# Tuning a helical minibinder against the Toprim domain of ribonuclease M5

A phenylalanine juts from a helix in the Toprim domain of ribonuclease M5 from Mycoplasma mycoides subsp. mycoides SC. With a neighbouring methionine and several isoleucines, it forms a greasy patch rimmed by lysines. This patch is the target of a 91-residue minibinder.

Target sequence: KQIIIVEGKTDTDKLKSIYGNDLKTIQTKGLSLNKKTLEMIEEFNNKMGVIIFTDPDGAGKKIRQTIIDYLDNKVLNAFIKKDDINKTSKKIGIA

Starting binder: SREYLIASQRLLGGAEFLVAAAGGDVSRLSDAELSRVEDYWEDSLQSFMEYLAKDPDDDSPAVLEQHRKLIAFADYIVEIGKVKEARRAAQ

Computed backbone of the complex, before any changes:
Amino acid sequence: KQIIIVEGKTDTDKLKSIYGNDLKTIQTKGLSLNKKTLEMIEEFNNKMGVIIFTDPDGAGKKIRQTIIDYLDNKVLNAFIKKDDINKTSKKIGIA
Amino acid sequence: SREYLIASQRLLGGAEFLVAAAGGDVSRLSDAELSRVEDYWEDSLQSFMEYLAKDPDDDSPAVLEQHRKLIAFADYIVEIGKVKEARRAAQ
């Protein structure tokens, strides 16, 4: 079961309402993506897998690109607009 | 802020207490207890990540130990997922 990188608490709440409370997230709002935080994300990707669920543009895209660049494109990428969340529900669990 | 590290330690301590009460076997925990372990771990991880974001140069033994414990505890989180899935399949 993967851990999901989101921007904020409202994203966590939305995902859990759709996919169940078993989903685990890391909220990046107000969190600098420095070497230490990226190392932890890498370790969780190795142990359980990581999905990136951030806005397709703006700060969300930069967060996504920073993480992908650090993890050498091994991350399952869930590049989703919030309005389209139901369309991707079956895809979010693919590693 | 040191308070994020302390909160992280206390929250993971709660998760560890519940698992220890089950003798290290999460399949002995109720669904409610499993969810509480997961919530404790998730909140602990978030608090620790916030601490690391604010103080990335802190390599003290307490920080290194919390890092190690959060990563190691993910094994229980994976196992909890398997237990919950098996219980749902048995319904």
């Amino acid at each position: 079961k993967q851990i999901i990188i989101v921007e904020g608490k409202t994203d966590t709440d939305k995902l859990k309402s759709i996919y169940g409370n078993d989903l685990k997230t890391i909220q990046t709002k107000g969190l600098s993506l420095n070497k230490k935080t990226l190392e932890m994300i890498e370790e969780f990707n190795n142990k359980m897998g990581v999905i990136i669920f951030t806005d397709p543009d703006g700060a969300g895209k930069k967060i996504r690109q920073t993480i992908i660049d650090y993890l050498d494109n091994k991350v399952l990428n869930a590049f989703i607009k919030k309005d389209d969340i139901n369309k991707t529900s079956k895809k979010i669990g693919i590693a | 802020s040191r308070e994020y590290l302390i909160a992280s330690q206390r929250l993971l301590g709660g998760a560890e207490f519940l698992v220890a009460a089950a003798g290290g076997d999460v399949s002995r925990l109720s669904d409610a207890e499993l969810s509480r372990v997961e919530d404790y771990w998730e909140d602990s991880l978030q608090s620790f990540m916030e601490y690391l974001a604010k103080d990335p140069d802190d390599d003290s033994p307490a920080v290194l130990e919390q890092h190690r414990k959060l990563i190691a505890f993910a094994d229980y989180i994976v196992e909890i997922g398997k237990v919950k899935e098996a219980r749902r399949a048995a319904q």

All structures and effects on binding described here are computed, and none has been tested in an experiment.

At the start, Trp41, Leu45, Phe48 and Met49 on the binder's helix 2 cover the patch around the target's Ile26, Met40 and Phe44. Helix 3 lies alongside, and the binder's charged residues pair with the target's rim. Each round alters the current lead, meaning the best design so far.

## Round 1: A74W and D75W

Compared with the starting design, A74W with D75W is predicted to preserve affinity. On helix 3, the binder's Ala74 rests against the target's Phe44, whereas tryptophan reaches to the target's Lys1 and Met48. Next door, Trp75 gives up a salt bridge to the target's Lys47 and finds no steady partner. The added bulk seems only to trade one contact for another, and neither change is kept.

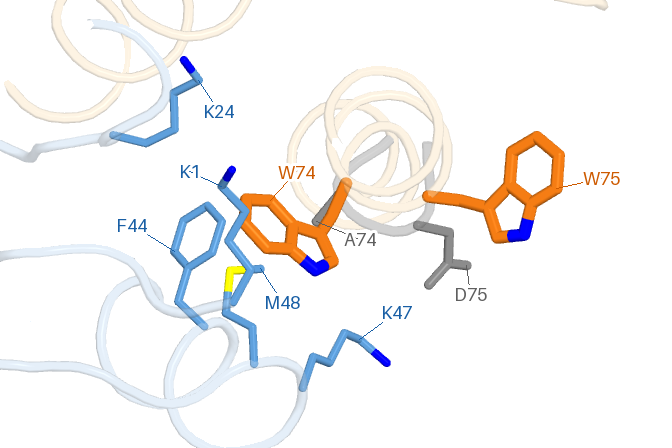
A74W and D75W, with old side chains in gray and new ones in orange, near the target's Lys1, Phe44, Lys47 and Met48 in blue. Throughout, dashed lines are the polar contacts of just the one model drawn; the discussion ignores those that don't recur across predictions.

## Round 2: D55N and H67I

With D55N and H67I, interaction with the target is expected to be favoured. His67, on the binder's helix 3, touches the target's Met40 and hydrogen-bonds to its Glu43. Isoleucine loses that bond but lies against the target's Met40 and Lys36, whose long carbon chains can suit a nonpolar neighbour. Binder loop position 55 has no lasting target contact in either form, though an indirect effect remains possible. Both changes enter the current lead.

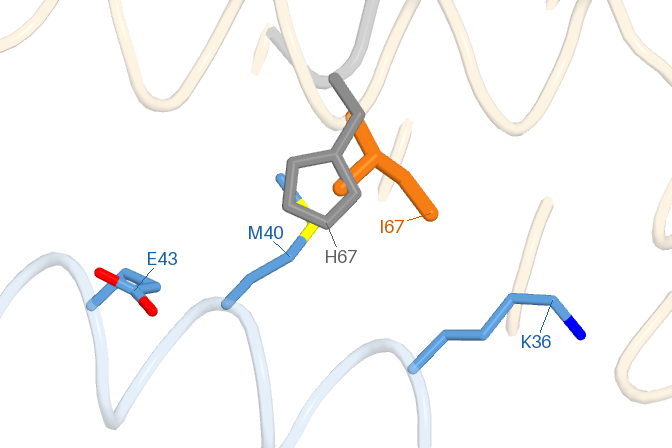
H67I beside the target's Lys36, Met40 and Glu43.

## Round 3: E42Q and K82E

The prediction for E42Q with K82E is a loss of affinity. Glutamine at position 42 of helix 2 keeps the hydrogen bonds to the target's Thr25 but, being neutral, loses the salt bridge to its Lys16. On helix 3, Glu82 only grazes the target's Lys1, and the binder's Arg88 parts from the target's Asp22. Lost charge pairing without compensating packing may explain the result. The changes are dropped.

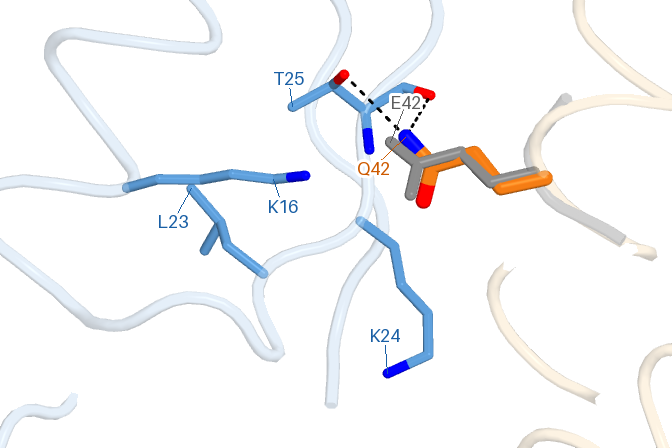
E42Q with the target's Lys16, Leu23, Lys24 and Thr25.

## Round 4: L52H, P56L and A74I

Under L52H, P56L and A74I, predicted affinity falls sharply. In the current lead, the binder's Leu52 and Pro56 sit where helix 2 gives way to a loop, making backbone hydrogen bonds to the target's Asn34 and Lys36, while its Ala74 meets the target's Phe44. The variant cannot be placed reliably on the target, so there are no new contacts to interpret. Losing proline might loosen the loop, but any of the changes could be responsible. None is kept.

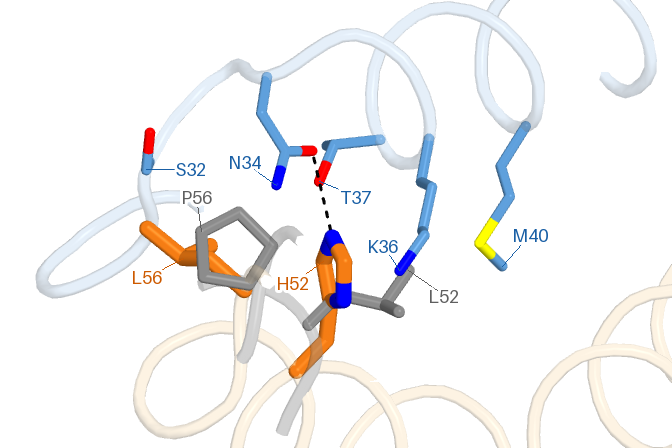
L52H and P56L near the target's Asn34, Lys36, Thr37 and Met40.

## Round 5: L45K, L52S and V78D

Modelled affinity after L45K, L52S and V78D stands far below that of the current lead. Beforehand, the binder's Leu45 lies on the target's Ile26 and Phe44, Leu52 on the target's Lys36, and Val78 on the target's Met48. Afterwards, no trustworthy bound arrangement emerges. Burying a charge means stripping away its water, so a lysine facing the middle of the greasy patch is a plausible culprit, although it is not tested alone. The current lead stays.

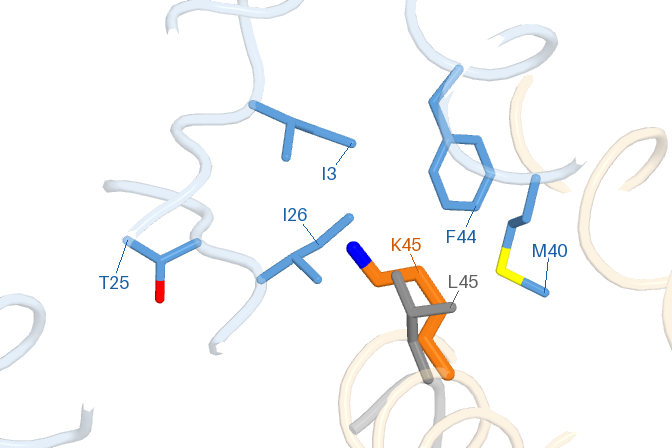
L45K facing the target's Ile3, Ile26, Met40 and Phe44.

## Round 6: E38Y, M49Q and R88K

Relative to the current lead, E38Y, M49Q and R88K are predicted to reduce affinity greatly. The binder's Met49 nestles among the target's Ile26, Thr37 and Met40, while the more polar glutamine touches only its Leu31. Earlier on helix 2, Tyr38 replaces a salt bridge to the target's Lys24 with hydrogen bonds to the target backbone. On helix 3, Lys88 makes no steady contact. Uncovering nonpolar surface probably contributes to the loss, and the set is discarded.

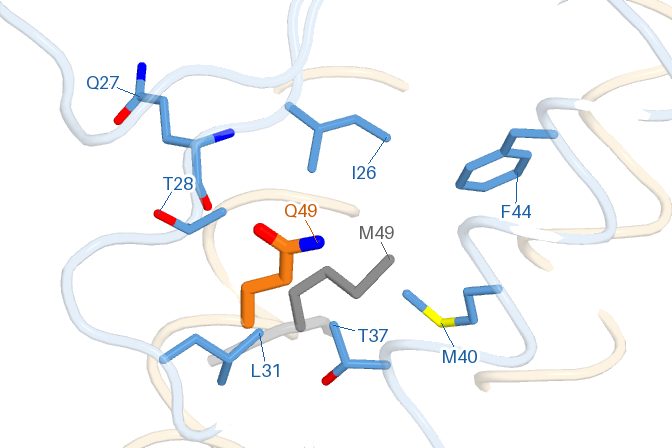
M49Q among the target's Ile26, Leu31, Thr37 and Met40.

## Round 7: I67V, V78N and K84W

With I67V, V78N and K84W, binding is expected to be disfavoured. All three lie on the binder's helix 3. The shorter Val67 still reaches the target's Met40 but no longer its Lys36. Asn78 exchanges packing against the target's Met48 for a hydrogen bond to the backbone of its Lys47, and Trp84 forfeits a salt bridge to its Asp22. Each change gives something up, so the blame cannot be assigned. None carries forward.

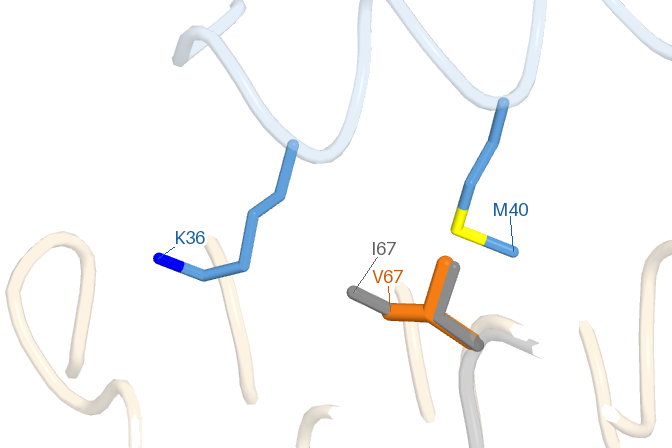
I67V beside the target's Lys36 and Met40.

## Round 8: Q66M, I67P and K84A

Q66M, I67P and K84A together are computed to be affinity-reducing. The binder's Pro67 keeps the target's Met40 and loses its Lys36, as valine does. Proline also lacks the backbone hydrogen that holds a helix together, so it may strain helix 3. The binder's Ala84 cannot pair with the target's Asp22, and binder position 66 has no stable contact before or after. The current lead is unchanged.

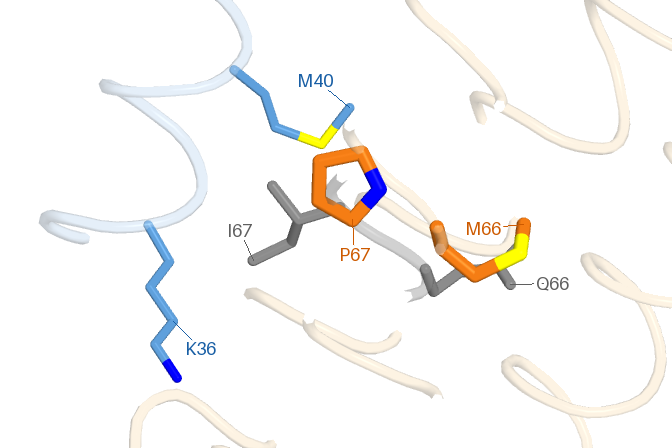
I67P and Q66M with the target's Lys36 and Met40.

## Round 9: E42F, K54E and Q66M

Under E42F, K54E and Q66M, predicted affinity holds roughly steady. The binder's Phe42 surrenders the salt bridge to the target's Lys16 and the hydrogen bonds to its Thr25, and lies across its Lys24 and Ile26. The other changed residues stay clear of the target. Set beside round 3, this suggests that nonpolar packing can substitute for polar bonds here. With no clear gain, the changes are left behind.

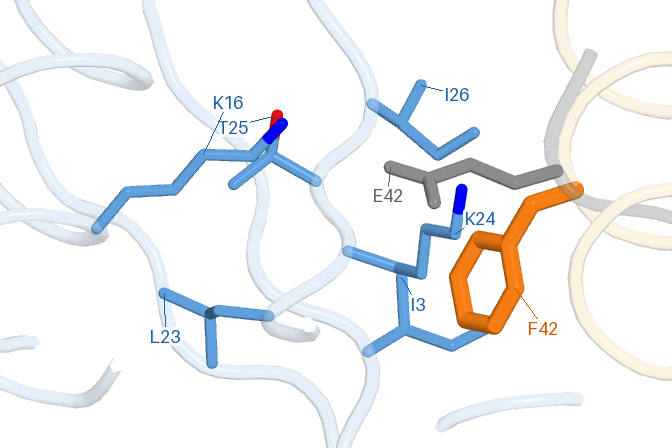
E42F near the target's Lys16, Lys24, Thr25 and Ile26.

## Round 10: V37I and G81A

Computed affinity after V37I and G81A is about level with that of the current lead. Each change adds a single carbon. Position 37 on the binder's helix 2 remains out of steady contact, and Ala81 on helix 3 merely brushes the target's Lys1. Some salt bridges around the rim rearrange, apparently to little net effect. Neither change is adopted.

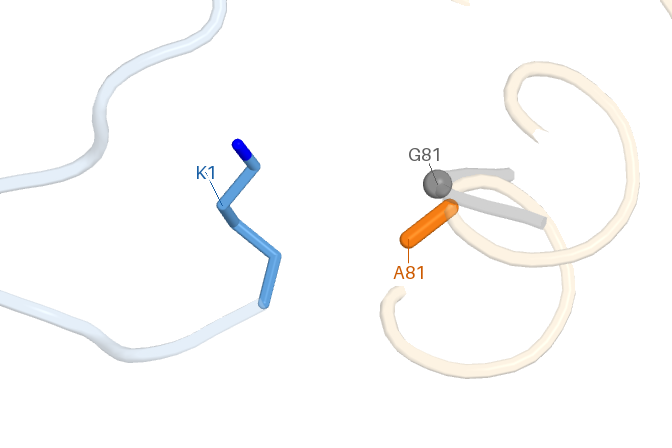
G81A and the target's Lys1.

## Round 11: A20S, E42Y and M49W

Compared with the current lead, A20S, E42Y and M49W are predicted to enhance affinity. The binder's Trp49 retains methionine's contacts with the target's Ile26, Thr37 and Met40, and its broad ring also reaches the target's Ile5, Ile41 and Phe44. The binder's Tyr42 trades glutamate's polar bonds for packing along the target's Lys24, Thr25 and Ile26. Ser20, on binder helix 1, is outside the interface.

Fuller coverage of the patch is a likely explanation, though the two rings are not tested separately. All three changes join the current lead.

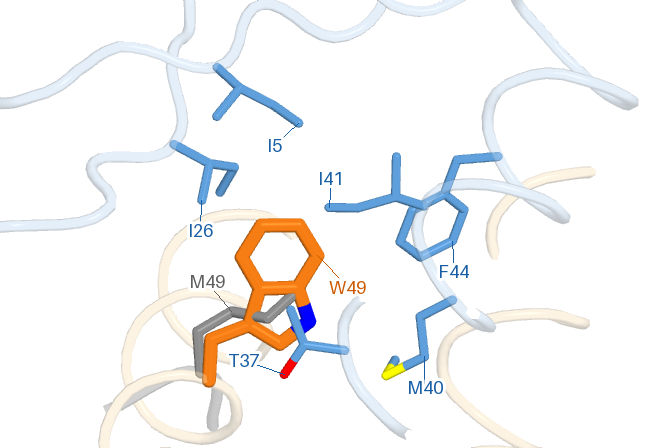
M49W among the target's Ile5, Ile26, Thr37, Met40, Ile41 and Phe44.

## Round 12: Y42Q and L45V

In the Y42Q and L45V variant, interaction is predicted to be disfavoured. The binder's Gln42 touches the target's Lys24 and Ile26 but loses its Thr25. Val45 keeps leucine's partners, the target's Ile26 and Phe44, while the binder's Ile71 slips off the target's Met40 and Phe44. Smaller side chains may fit less snugly in this version of the interface. The pair is not kept.

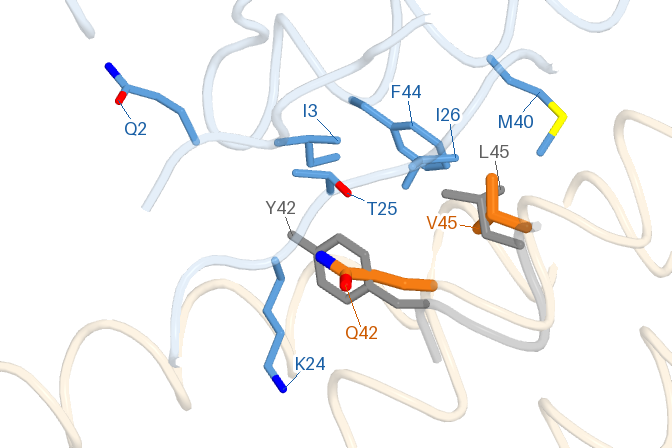
Y42Q and L45V with the target's Lys24, Thr25, Ile26, Met40 and Phe44.

## Round 13: Y42M, E50Q and D58Q

The modelled effect of Y42M, E50Q and D58Q is weaker binding. The binder's Met42 meets the same target residues as tyrosine. Farther along helix 2, Gln50 loses glutamate's salt bridge to the target's Lys29 and only skims that residue and the target's Leu31. In the binder's loop, Gln58 gains a backbone hydrogen bond to the target's Lys36. The lost charge pair is the most visible cost, but the missing ring may matter too. The current lead stands.

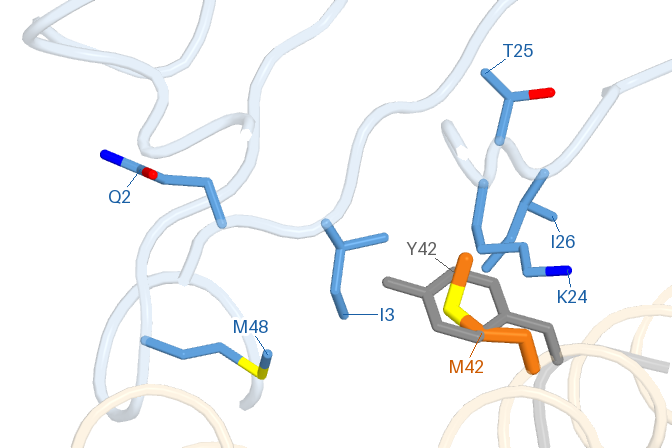
Y42M beside the target's Lys24, Thr25 and Ile26.

## Round 14: W49M, L52D and I67H

Under W49M, L52D and I67H, predicted affinity goes up. Leu52, at the end of the binder's helix 2, leans on the target's Lys36. Aspartate instead hydrogen-bonds to the side chain and backbone of the target's Thr37, while keeping the backbone bond to its Asn34. Thr37 lies near the start of a target helix, where free backbone NH groups generally welcome a carboxylate.

The other changes restore starting residues. The binder's Met49 covers less than tryptophan, touching the target's Ile26 and Thr37. The binder's His67 now hydrogen-bonds to the backbone of the target's Lys36 and rests against its Lys36, Glu39 and Met40. This polar network may outweigh the lost packing, and all three changes are carried forward.

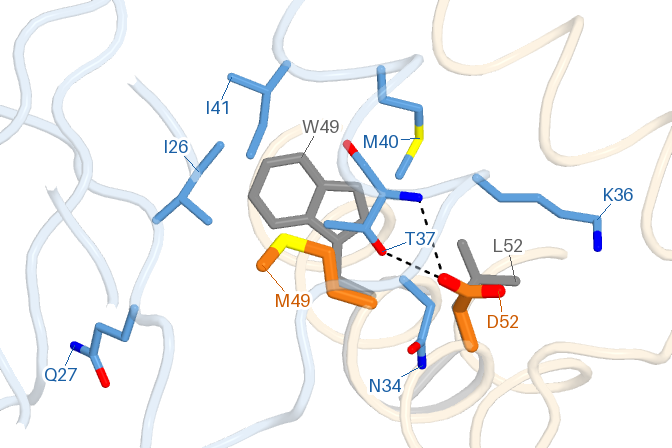
W49M and L52D near the target's Ile26, Asn34, Lys36 and Thr37.

## Round 15: S20A, Y42Q and L45V

Expected affinity after S20A, Y42Q and L45V stands about level with that of the current lead. The binder's Gln42 leaves the target's Ile26 but hydrogen-bonds to the backbone of its Thr25. The binder's Val45 keeps the target's Ile26 and Phe44 and loses its Met40, while position 20 stays outside the interface.

The same changes at 42 and 45 carry a predicted cost in round 12, so their effect appears to depend on the surrounding sequence. The current lead is retained.

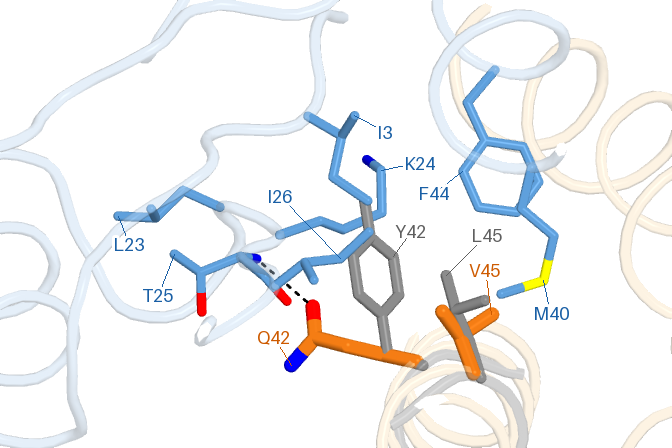
Y42Q and L45V with the target's Lys24, Thr25, Ile26 and Phe44.

## The resulting design: A20S, E42Y, L52D and D55N

The best design is the one from round 14. It differs from the start at four positions, is predicted to bind far better, and has a confidently modelled interface.

Final binder: SREYLIASQRLLGGAEFLVSAAGGDVSRLSDAELSRVEDYWYDSLQSFMEYDAKNPDDDSPAVLEQHRKLIAFADYIVEIGKVKEARRAAQ

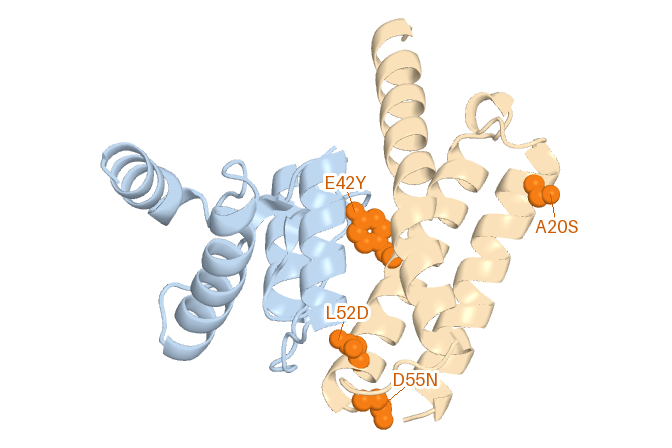
The whole final complex, with the target in pale blue, the binder in pale orange and side chains that differ from the start as orange spheres.

## What this target wants from a binder

The predictions favour a nonpolar centre. The binder's Trp41, Leu45, Phe48 and Met49, backed by Leu70, Ile71 and Ala74, cover the target's Ile26, Met40 and Phe44, while the binder's Ile77 and Val78 cover the target's Met48. At binder position 49, both methionine and tryptophan appear in improved designs. At 45, leucine is the safer choice, with valine tolerated in one setting.

Around that centre, they favour well-placed polar groups. The binder's Asp52 and His67 together engage the start of the target helix at Lys36 and Thr37, though isoleucine also serves at 67 alongside Leu52. Acidic side chains at binder positions 39, 50, 59 and 75 pair with the target's Lys24, Lys29, Lys36 and Lys47, respectively, although the last pairing appears dispensable. Tyrosine suits binder position 42, where the value of alternatives seems to depend on context.

The predictions argue against charged or polar residues at binder positions 45, 49 and 78, valine or proline at 67, neutralising Glu50, and replacing Pro56. These warnings all come from combined changes, so each marks a likely risk rather than an isolated cause.